Sequence changes in a minibinder against a bacterial ABC transporter subunit

The target is the ATP-binding protein of a bacterial branched-chain amino acid ABC transporter.

Target sequence: MLELTNLESGYELLQVLWGVSLRVDEGEFVALLGPNGAGKTTTLRTIAGFLSPIRGDVTFQGRSIGDAAPSAVSRMGIGFVSETLNLFPAMTVHENLLVGAYAVKDKRQIAATRDLVFELFPRLHERRDQLAGTLSGGERKMLAIGRGLMPSPSLLLVDEPSLGLAPMATLATFAALKALRERGVTILLVEQNVNTTLHLVDRAYVLEQGRIVLEGTGTELLGNSHVQEAYLGI

Starting binder sequence: MIERLFREVRRLFRRLRRKRRRSYHDESEIESIFYVERLFAIIAEIGDDDDEETRRLAEKVLRQIIERLERLLRQ

In silico complex, binder last:
């Protein structure tokens, strides 16, 4: 499904990724973990087409996409739920969801996906006619995820959805991602919350200073001495 | 008229592209710009054949894009 091969990437004067290799198979729920500044967001931005690789490659469904523009990446079925959310605060919850489906021509598909979003996030259904600008931070993140689902992506990239959320909102967000995975959605999740994330995902990578330092199943990494000492406080 | 909104968006993007060449450290701003640029490209394919509700949504979105771009240009 997705493969990064010795990916080097960054910004005009600052290289952030120093040879990142990782794989996400169809139907997998994979996490990219690590401290702030390790390159987690830069990895997602490079996959999504906002940054071009300096070296290495990004392949999706067997095709190189490293030089693809964000619009082309999106048309290939890669959704990106960025930390910045990019919601339209003067439009309603329902209208923000419909914006996510703007390229979808099948109205039955739009309605079915919207119903799924409301099933995953009942609070959004309750507030569907409310302006997005009046939502709580947690509700805005739920809406951003819901909007990202509206085009029915084959791969969903999610950038730190738990950041700044209270514990209950964090649990609700992770429960929704788990439900999506159970429905066969392929997910690459960037997270700082190591313990909770490792119990949730199929596999994870640990990124430190622009390099993958560990890979394994959630169970394997929970038992890893570096992970326990550096991220779990054991 | 929706055509006036399209013209305004195109004008604002041209100005922002010139400004963006000098800004090396506004990565979240760059993401916001690309998101609205992609959305605008999709909306620009709307013709007279689309229903009235689709066109109304497009107008709302175009007005929000204009507001977003104007805000970014003031920074």
């Amino acid at each position: 499904m997705l493969e990064l091969t010795n990916l080097e990437s960054g910004y005009e004067l600052l290289q952030v990724l120093w040879g990142v290799s990782l794989r996400v198979d169809e139907g997998e729920f994979v996490a990219l973990l690590g401290p702030n500044g390790a390159g987690k967001t830069t990895t997602l931005r490079t996959i999504a087409g906002f940054l071009s690789p300096i070296r290495g490659d990004v392949t999706f469904q067997g095709r190189s996409i490293g030089d693809a523009a964000p619009s082309a990446v999106s048309r290939m079925g890669i959704g990106f739920v960025s930390e910045t959310l990019n919601l339209f605060p003067a439009m309603t919850v329902h209208e923000n969801l419909l914006v996510g489906a703007y390229a979808v021509k099948d109205k039955r598909q739009i309605a079915a996906t919207r119903d799924l979003v409301f099933e995953l996030f009942p609070r959004l259904h309750e507030r569907r006619d409310q302006l997005a600008g009046t939502l709580s931070g947690g509700e805005r993140k739920m809406l951003a995820i819901g909007r990202g689902l509206m085009p029915s992506p084959s791969l969903l990239l999610v950038d730190e959805p738990s950041l700044g959320l209270a514990p209950m909102a964090t649990l609700a967000t992770f429960a929704a991602l788990k439900a999506l995975r159970e429905r066969g959605v392929t997910i690459l999740l960037v997270e700082q919350n190591v313990n909770t994330t490792l119990h949730l995902v199929d596999r994870a990578y640990v990124l430190e200073q622009g390099r993958i330092v560990l890979e394994g199943t959630g169970t394997e990494l929970l038992g890893n001495s570096h992970v326990q000492e550096a991220y779990l406080g054991i | 008229m929706i055509e006036r909104l399209f013209r305004e968006v195109r004008r604002l993007f041209r100005r922002l592209r010139r400004k963006r060449r000098r800004s090396y450290h506004d990565e979240s701003e760059i993401e916001s710009i690309f998101y609205v640029e992609r959305l605008f490209a999709i909306i620009a394919e709307i013709g007279d054949d689309d229903d009235e509700e689709t066109r109304r949504l497009a107008e709302k979105v175009l007005r929000q894009i204009i507001e977003r771009l104007e805000r970014l240009l003031r920074q």

All structures and effects on binding described here come from computational prediction, and none has been measured in a laboratory.

1. Is the binder replacement F34E an upgrade? Prediction: Yes, an upgrade. In the binder's second helix, F34 rests against target F50. E34 keeps that contact and forms a salt bridge with target R45, while binder E31 leaves target R45 and F80 to hydrogen-bond with target T84. Position 34 may be the better place from which to pair with that arginine. This mutant becomes the parent, the design on which further replacements are made and judged.

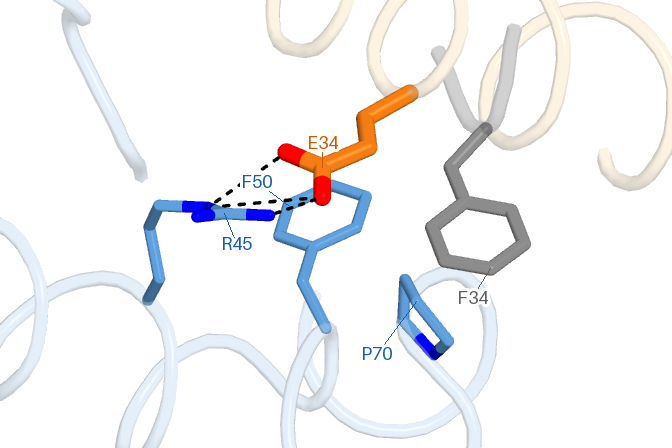
F34E beside target R45, F50 and P70, with the old side chain in gray, the new one in orange and target residues in blue. Only one of the repeated predictions is pictured each time, with dashes for its possible hydrogen bonds; the text counts only contacts that most of the models share.

2. How does R38K affect the binder's recognition of the target? Prediction: Recognition improves. R38, in the second helix, lies against target F50 and P70. Lysine keeps both contacts and the positive charge, and also reaches target S71. Its slimmer tip may fit here more easily than arginine's broad one. The parent now carries F34E and R38K.

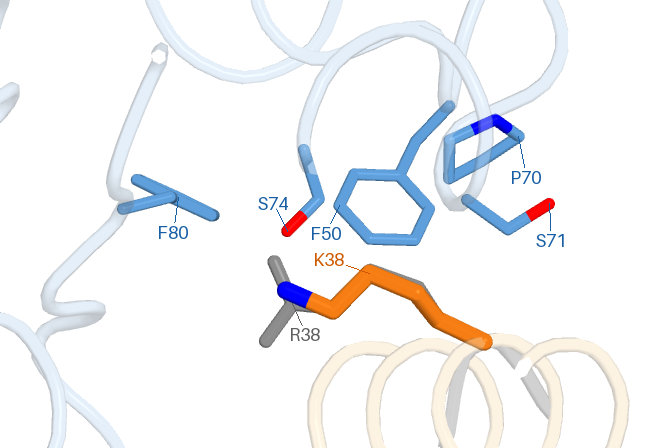
R38K with target F50, P70 and S71.

3. Assume A58P is introduced. Does binding drop? Prediction: Yes, it is expected to drop. Both residues touch target Y102 from the third helix, but binder G47 and T54 lose contacts with that tyrosine, and binder L57 parts from target V99. Proline probably distorts the helix and displaces its neighbours. The parent is kept.

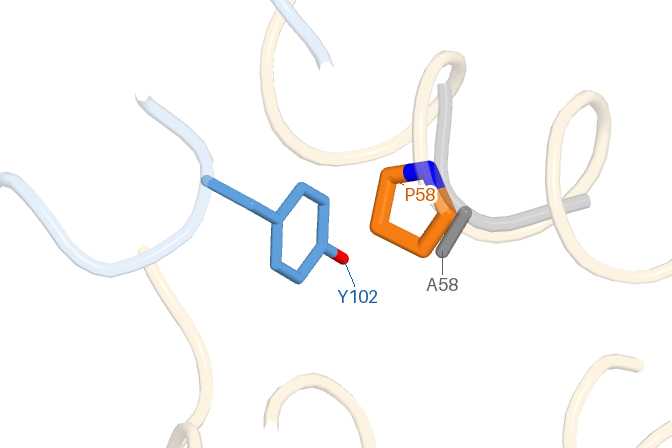
A58P next to target Y102.

4. True or false: E31P makes this a weaker binder. Prediction: True, modelled binding weakens. In the second helix, E31 hydrogen-bonds to target T84, whereas proline sits against target N86, L87 and F88. New polar contacts form nearby, but binder V61 and I65 leave target F88, and binder R68 loses its hydrogen bond to the backbone of target L87. Proline seems to shift the binder at the third helix's expense, and is not retained.

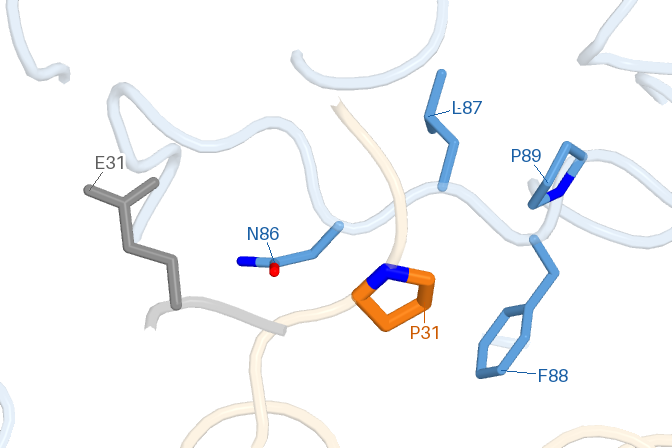
E31P near target N86, L87 and F88, with the parent superimposed on the new pose.

5. What would you expect from I30E? Prediction: Expect roughly unchanged binding. Either side chain at this second-helix position only grazes target R45. The added negative charge forms no salt bridge, which may be why it brings no benefit. The parent stands.

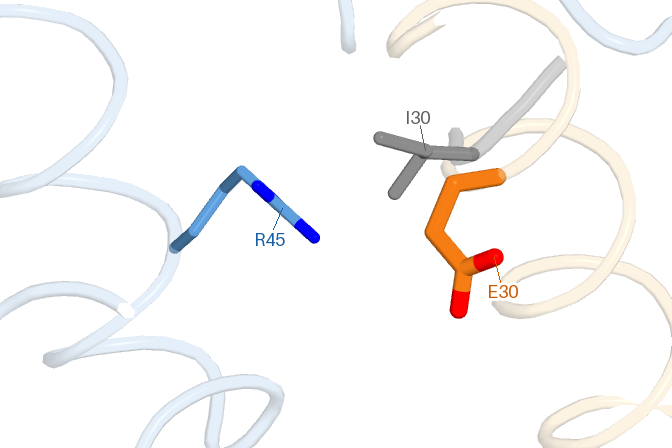
I30E alongside target R45.

6. Briefly: what do S28F, Y35N, I46L and D48W together do to binding? Prediction: They impair it severely. All four lie in the second helix. Y35 contacts target N86, F88 and R147 and hydrogen-bonds to the arginine, while the smaller N35 reaches only target N86. Binder F28 settles against target T84, L46 preserves the contacts with target Y102 and A103, and W48, like the aspartate, hardly meets target Y102. Losing the ring at 35 is a plausible cause, though this mutant cannot isolate it. None of the four is kept.

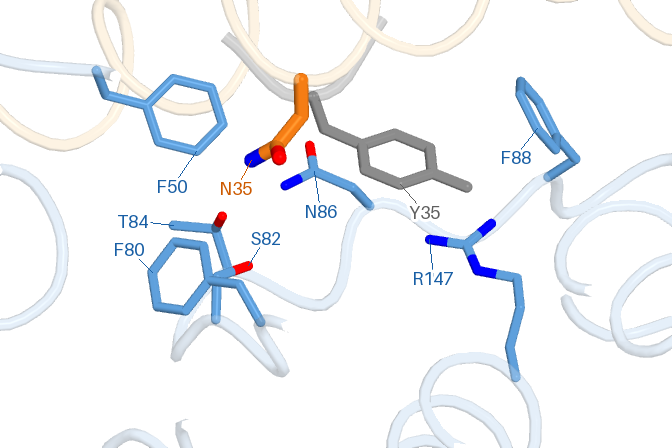
Y35N among target N86, F88 and R147.

7. Is E31A an upgrade? Prediction: No, more of a sidegrade. Alanine still touches target T84 but gives up the hydrogen bonds to it. It also removes a negative charge close to target D159, so relief from repulsion may offset the lost bonds. The parent keeps E31.

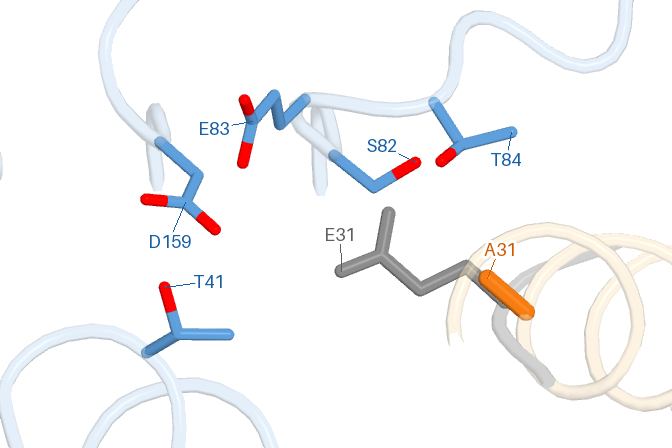
E31A with target S82, T84 and D159.

8. Could you help me understand the effect of E31H on recognition? Prediction: Recognition looks essentially the same. Histidine lies against target T84 and R45, trading glutamate's hydrogen bonds with the threonine for bonding to the arginine. Together with the alanine result, this suggests that position 31 accepts quite different side chains, proline aside. The parent is unchanged.

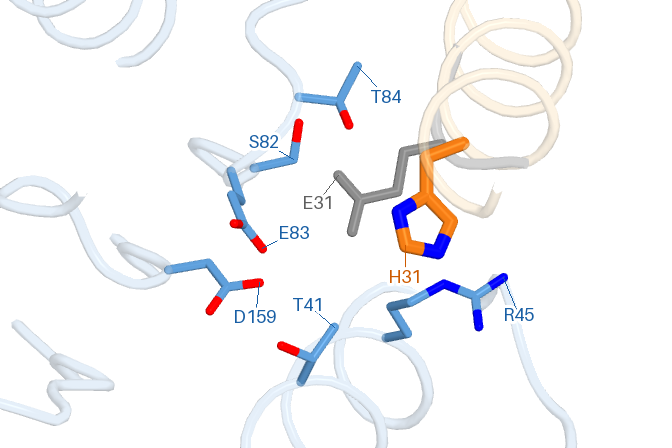
E31H with target R45, T84 and D159.

9. Suppose E53M is introduced. Does binding fall? Prediction: No, it is expected to stay level. E53, early in the third helix, only brushes target K107, and methionine finds no lasting partner. The position appears peripheral, and the replacement is left behind.

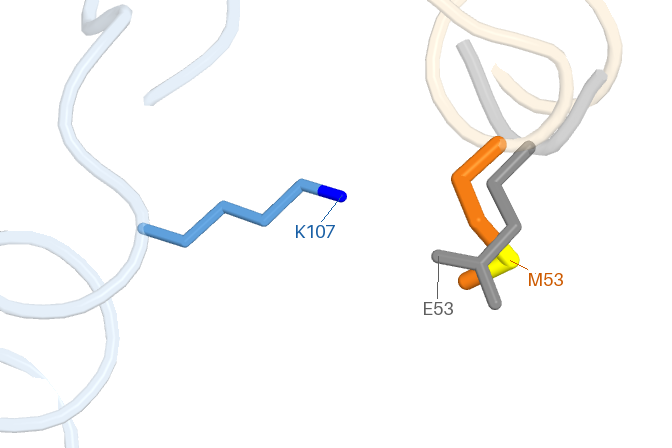
E53M near target K107.

10. True or false: K60M weakens binding. Prediction: False; computed binding barely shifts. From the third helix, K60 lies along target M91 and E95 and forms a salt bridge with the glutamate. Methionine preserves the packing without the charge, which suggests that the bridge is dispensable. The parent keeps K60.

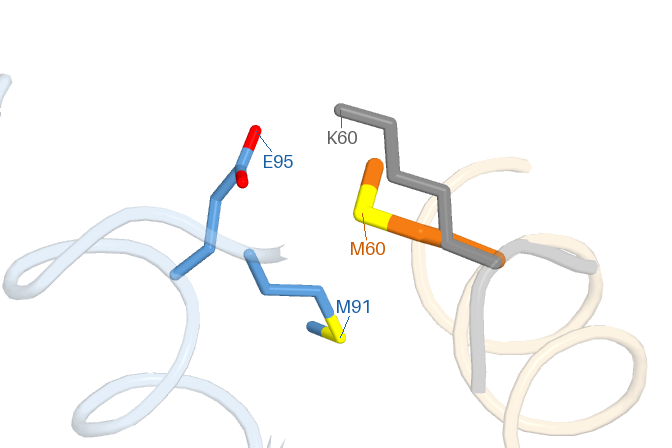
K60M beside target M91 and E95.

11. What would you expect if S28N, I30Y, A58M and Q64E were applied together? Prediction: Expect weaker binding, most likely. In the second helix, positions 28 and 30 lose their faint contacts with target T84 and R45, respectively, and binder E31 also detaches from target T84. In the third, M58 still meets target Y102, and E64 still meets target F88 and M91. A charge against those nonpolar residues, or extra bulk at 58, could be costly, but no single replacement can be blamed. The parent stays.

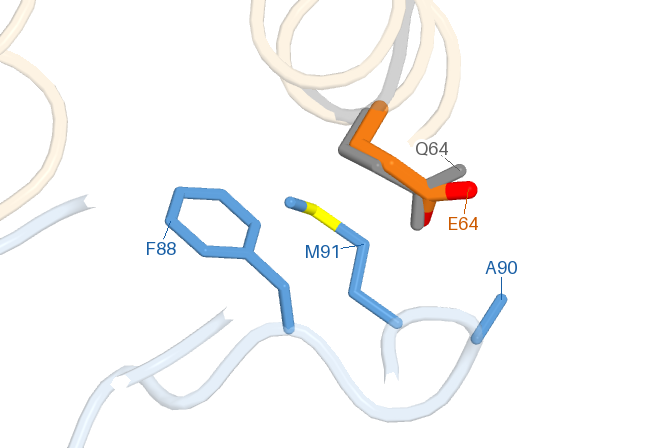
Q64E with target F88, A90 and M91.

12. In short: Y35H and binding? Prediction: It impairs binding. Histidine retains the contact with target N86 but loses tyrosine's packing against target F88 and R147, along with the hydrogen bond to the arginine. Binder E31 and G47 also lose hydrogen bonds. The smaller, more polar ring apparently cannot span this patch, and the parent keeps Y35.

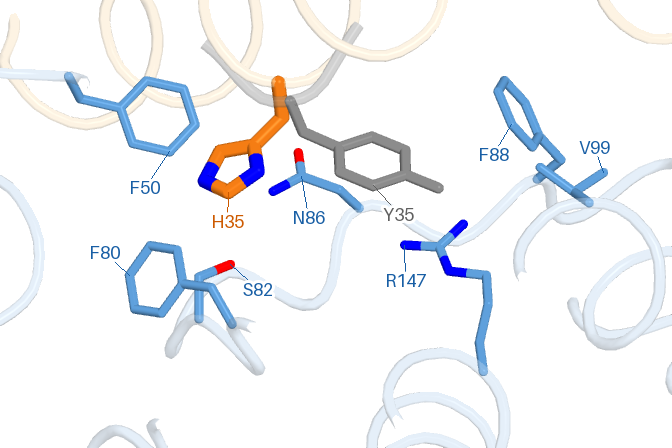
Y35H among target N86, F88 and R147.

13. Is I42W an upgrade? Prediction: No, a large downgrade. I42, in the second helix, rests on target S71. Tryptophan instead lies against target Y102 and hydrogen-bonds to its backbone. Distant contacts change too: binder E31 shifts from target T84 toward target R45, and binder E27 meets target Y11. The bulky ring may force the helix into a poorer position despite the new contacts. The mutant is set aside.

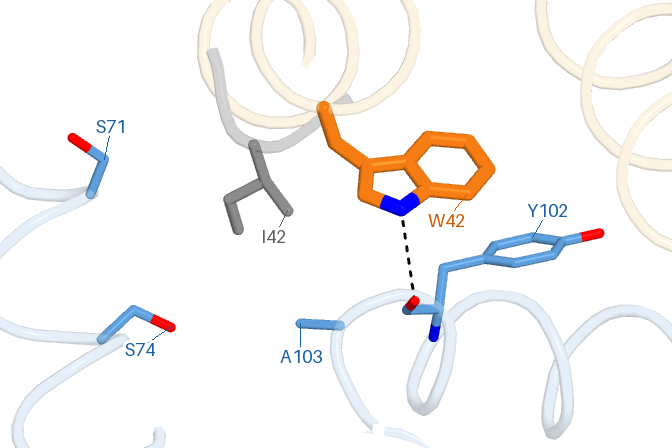
I42W with target S71, S74, Y102 and A103.

14. What does R68Q do to recognition of the target? Prediction: Recognition suffers. R68 extends from the third helix to touch target F88 and hydrogen-bond to the backbone of target L87. Glutamine makes no persistent contact, probably because it is too short. A new hydrogen bond from binder S32 to target N86 does not appear to compensate, and R68 stays.

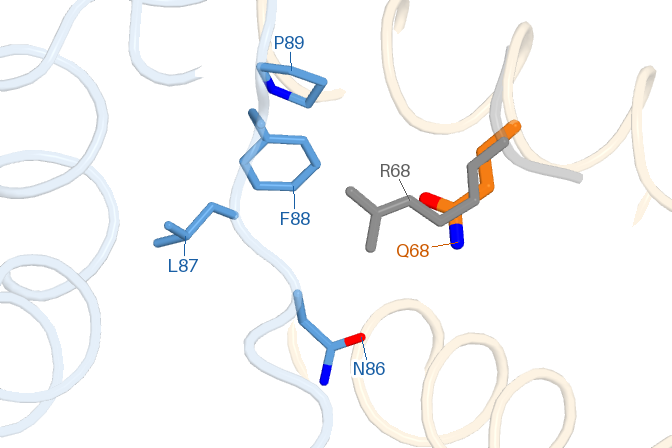
R68Q near target L87 and F88.

15. Assume K60R is introduced. Does binding drop? Prediction: No, it is expected to hold steady. Arginine keeps the salt bridge with target E95 but loses lysine's packing against target M91 and E95. This mirrors K60M, so either the packing or the charge pair seems sufficient here. The parent is retained.

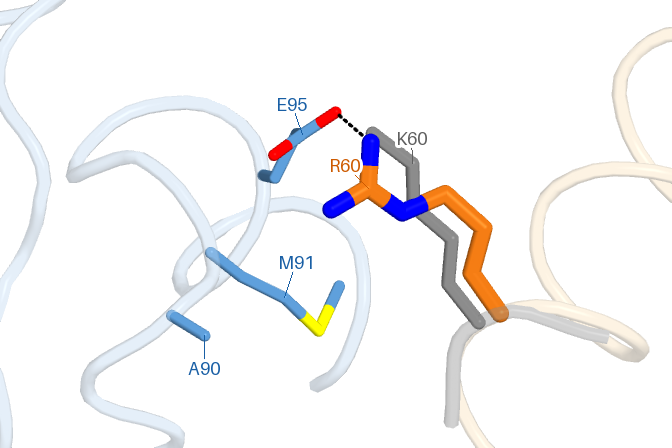
K60R beside target A90, M91 and E95.

16. True or false: combining E31S, Y35F, I46N and D50F makes a weaker binder. Prediction: False, modelled binding strengthens. In the second helix, S31 hydrogen-bonds to target S82 and N86 instead of T84, and removes the charge near target D159. Binder F35 keeps tyrosine's contacts with target N86, F88 and R147 without its hydrogen bond. Binder N46 stays against target Y102 and A103 and adds a hydrogen bond to target K105. In the following loop, where D50 has no stable partner, the new phenylalanine meets target Y102, as binder L39 and I42 now do. A few contacts elsewhere are lost. Fuller coverage of that tyrosine and better polar pairing may both help, but the credit cannot be divided. All four replacements are kept.

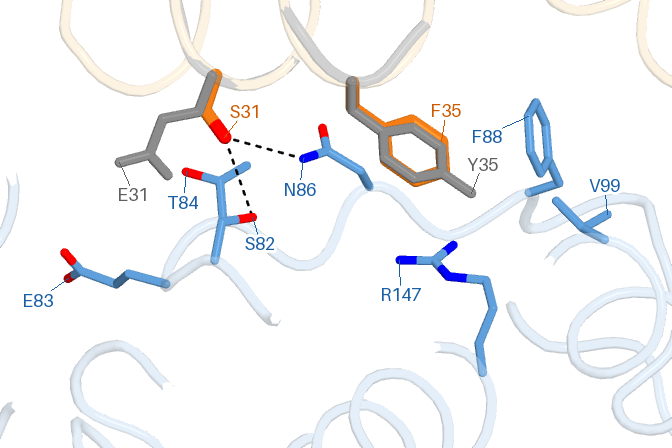
E31S and Y35F with target S82, T84, N86, F88 and R147.

The best design overall carries E31S, F34E, Y35F, R38K, I46N and D50F. It is predicted to bind far better than the starting design, and its interface is modelled with confidence.

Final binder sequence: MIERLFREVRRLFRRLRRKRRRSYHDESEISSIEFVEKLFAIIAENGDDFDEETRRLAEKVLRQIIERLERLLRQ

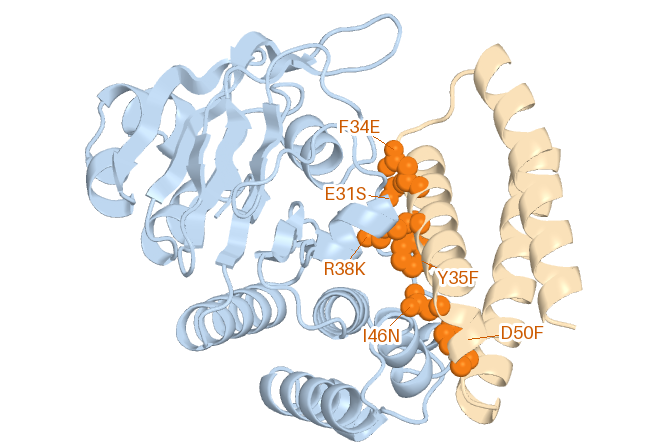
The whole final complex, with the target in pale blue, the binder in pale orange and side chains that differ from the start as orange spheres.

What does this target want from a binder? The predictions favor two helices that cover target F88 and Y102 with largely nonpolar contacts. Binder F35, L39, V61 and Q64 gather around target F88, while binder L39, I42, I43, N46, F50, T54, L57 and A58 surround target Y102. Position 35 appears to need a six-membered aromatic ring, with the hydroxyl optional.

Among the binder's charged residues, single replacements support glutamate at 34 facing target R45, lysine at 38 against target F50, P70 and S71, and arginine at 68 reaching the backbone of target L87. Serine at 31, asparagine at 46 and phenylalanine at 50 are favored only as part of a combination. Binder positions 30, 53 and 60 tolerate the single replacements tried.

The predictions argue against proline at 31 or 58, tryptophan at 42, a smaller polar residue at 35 and the shorter glutamine at 68. A new local contact seems to be worth little if it unsettles the rest of the interface.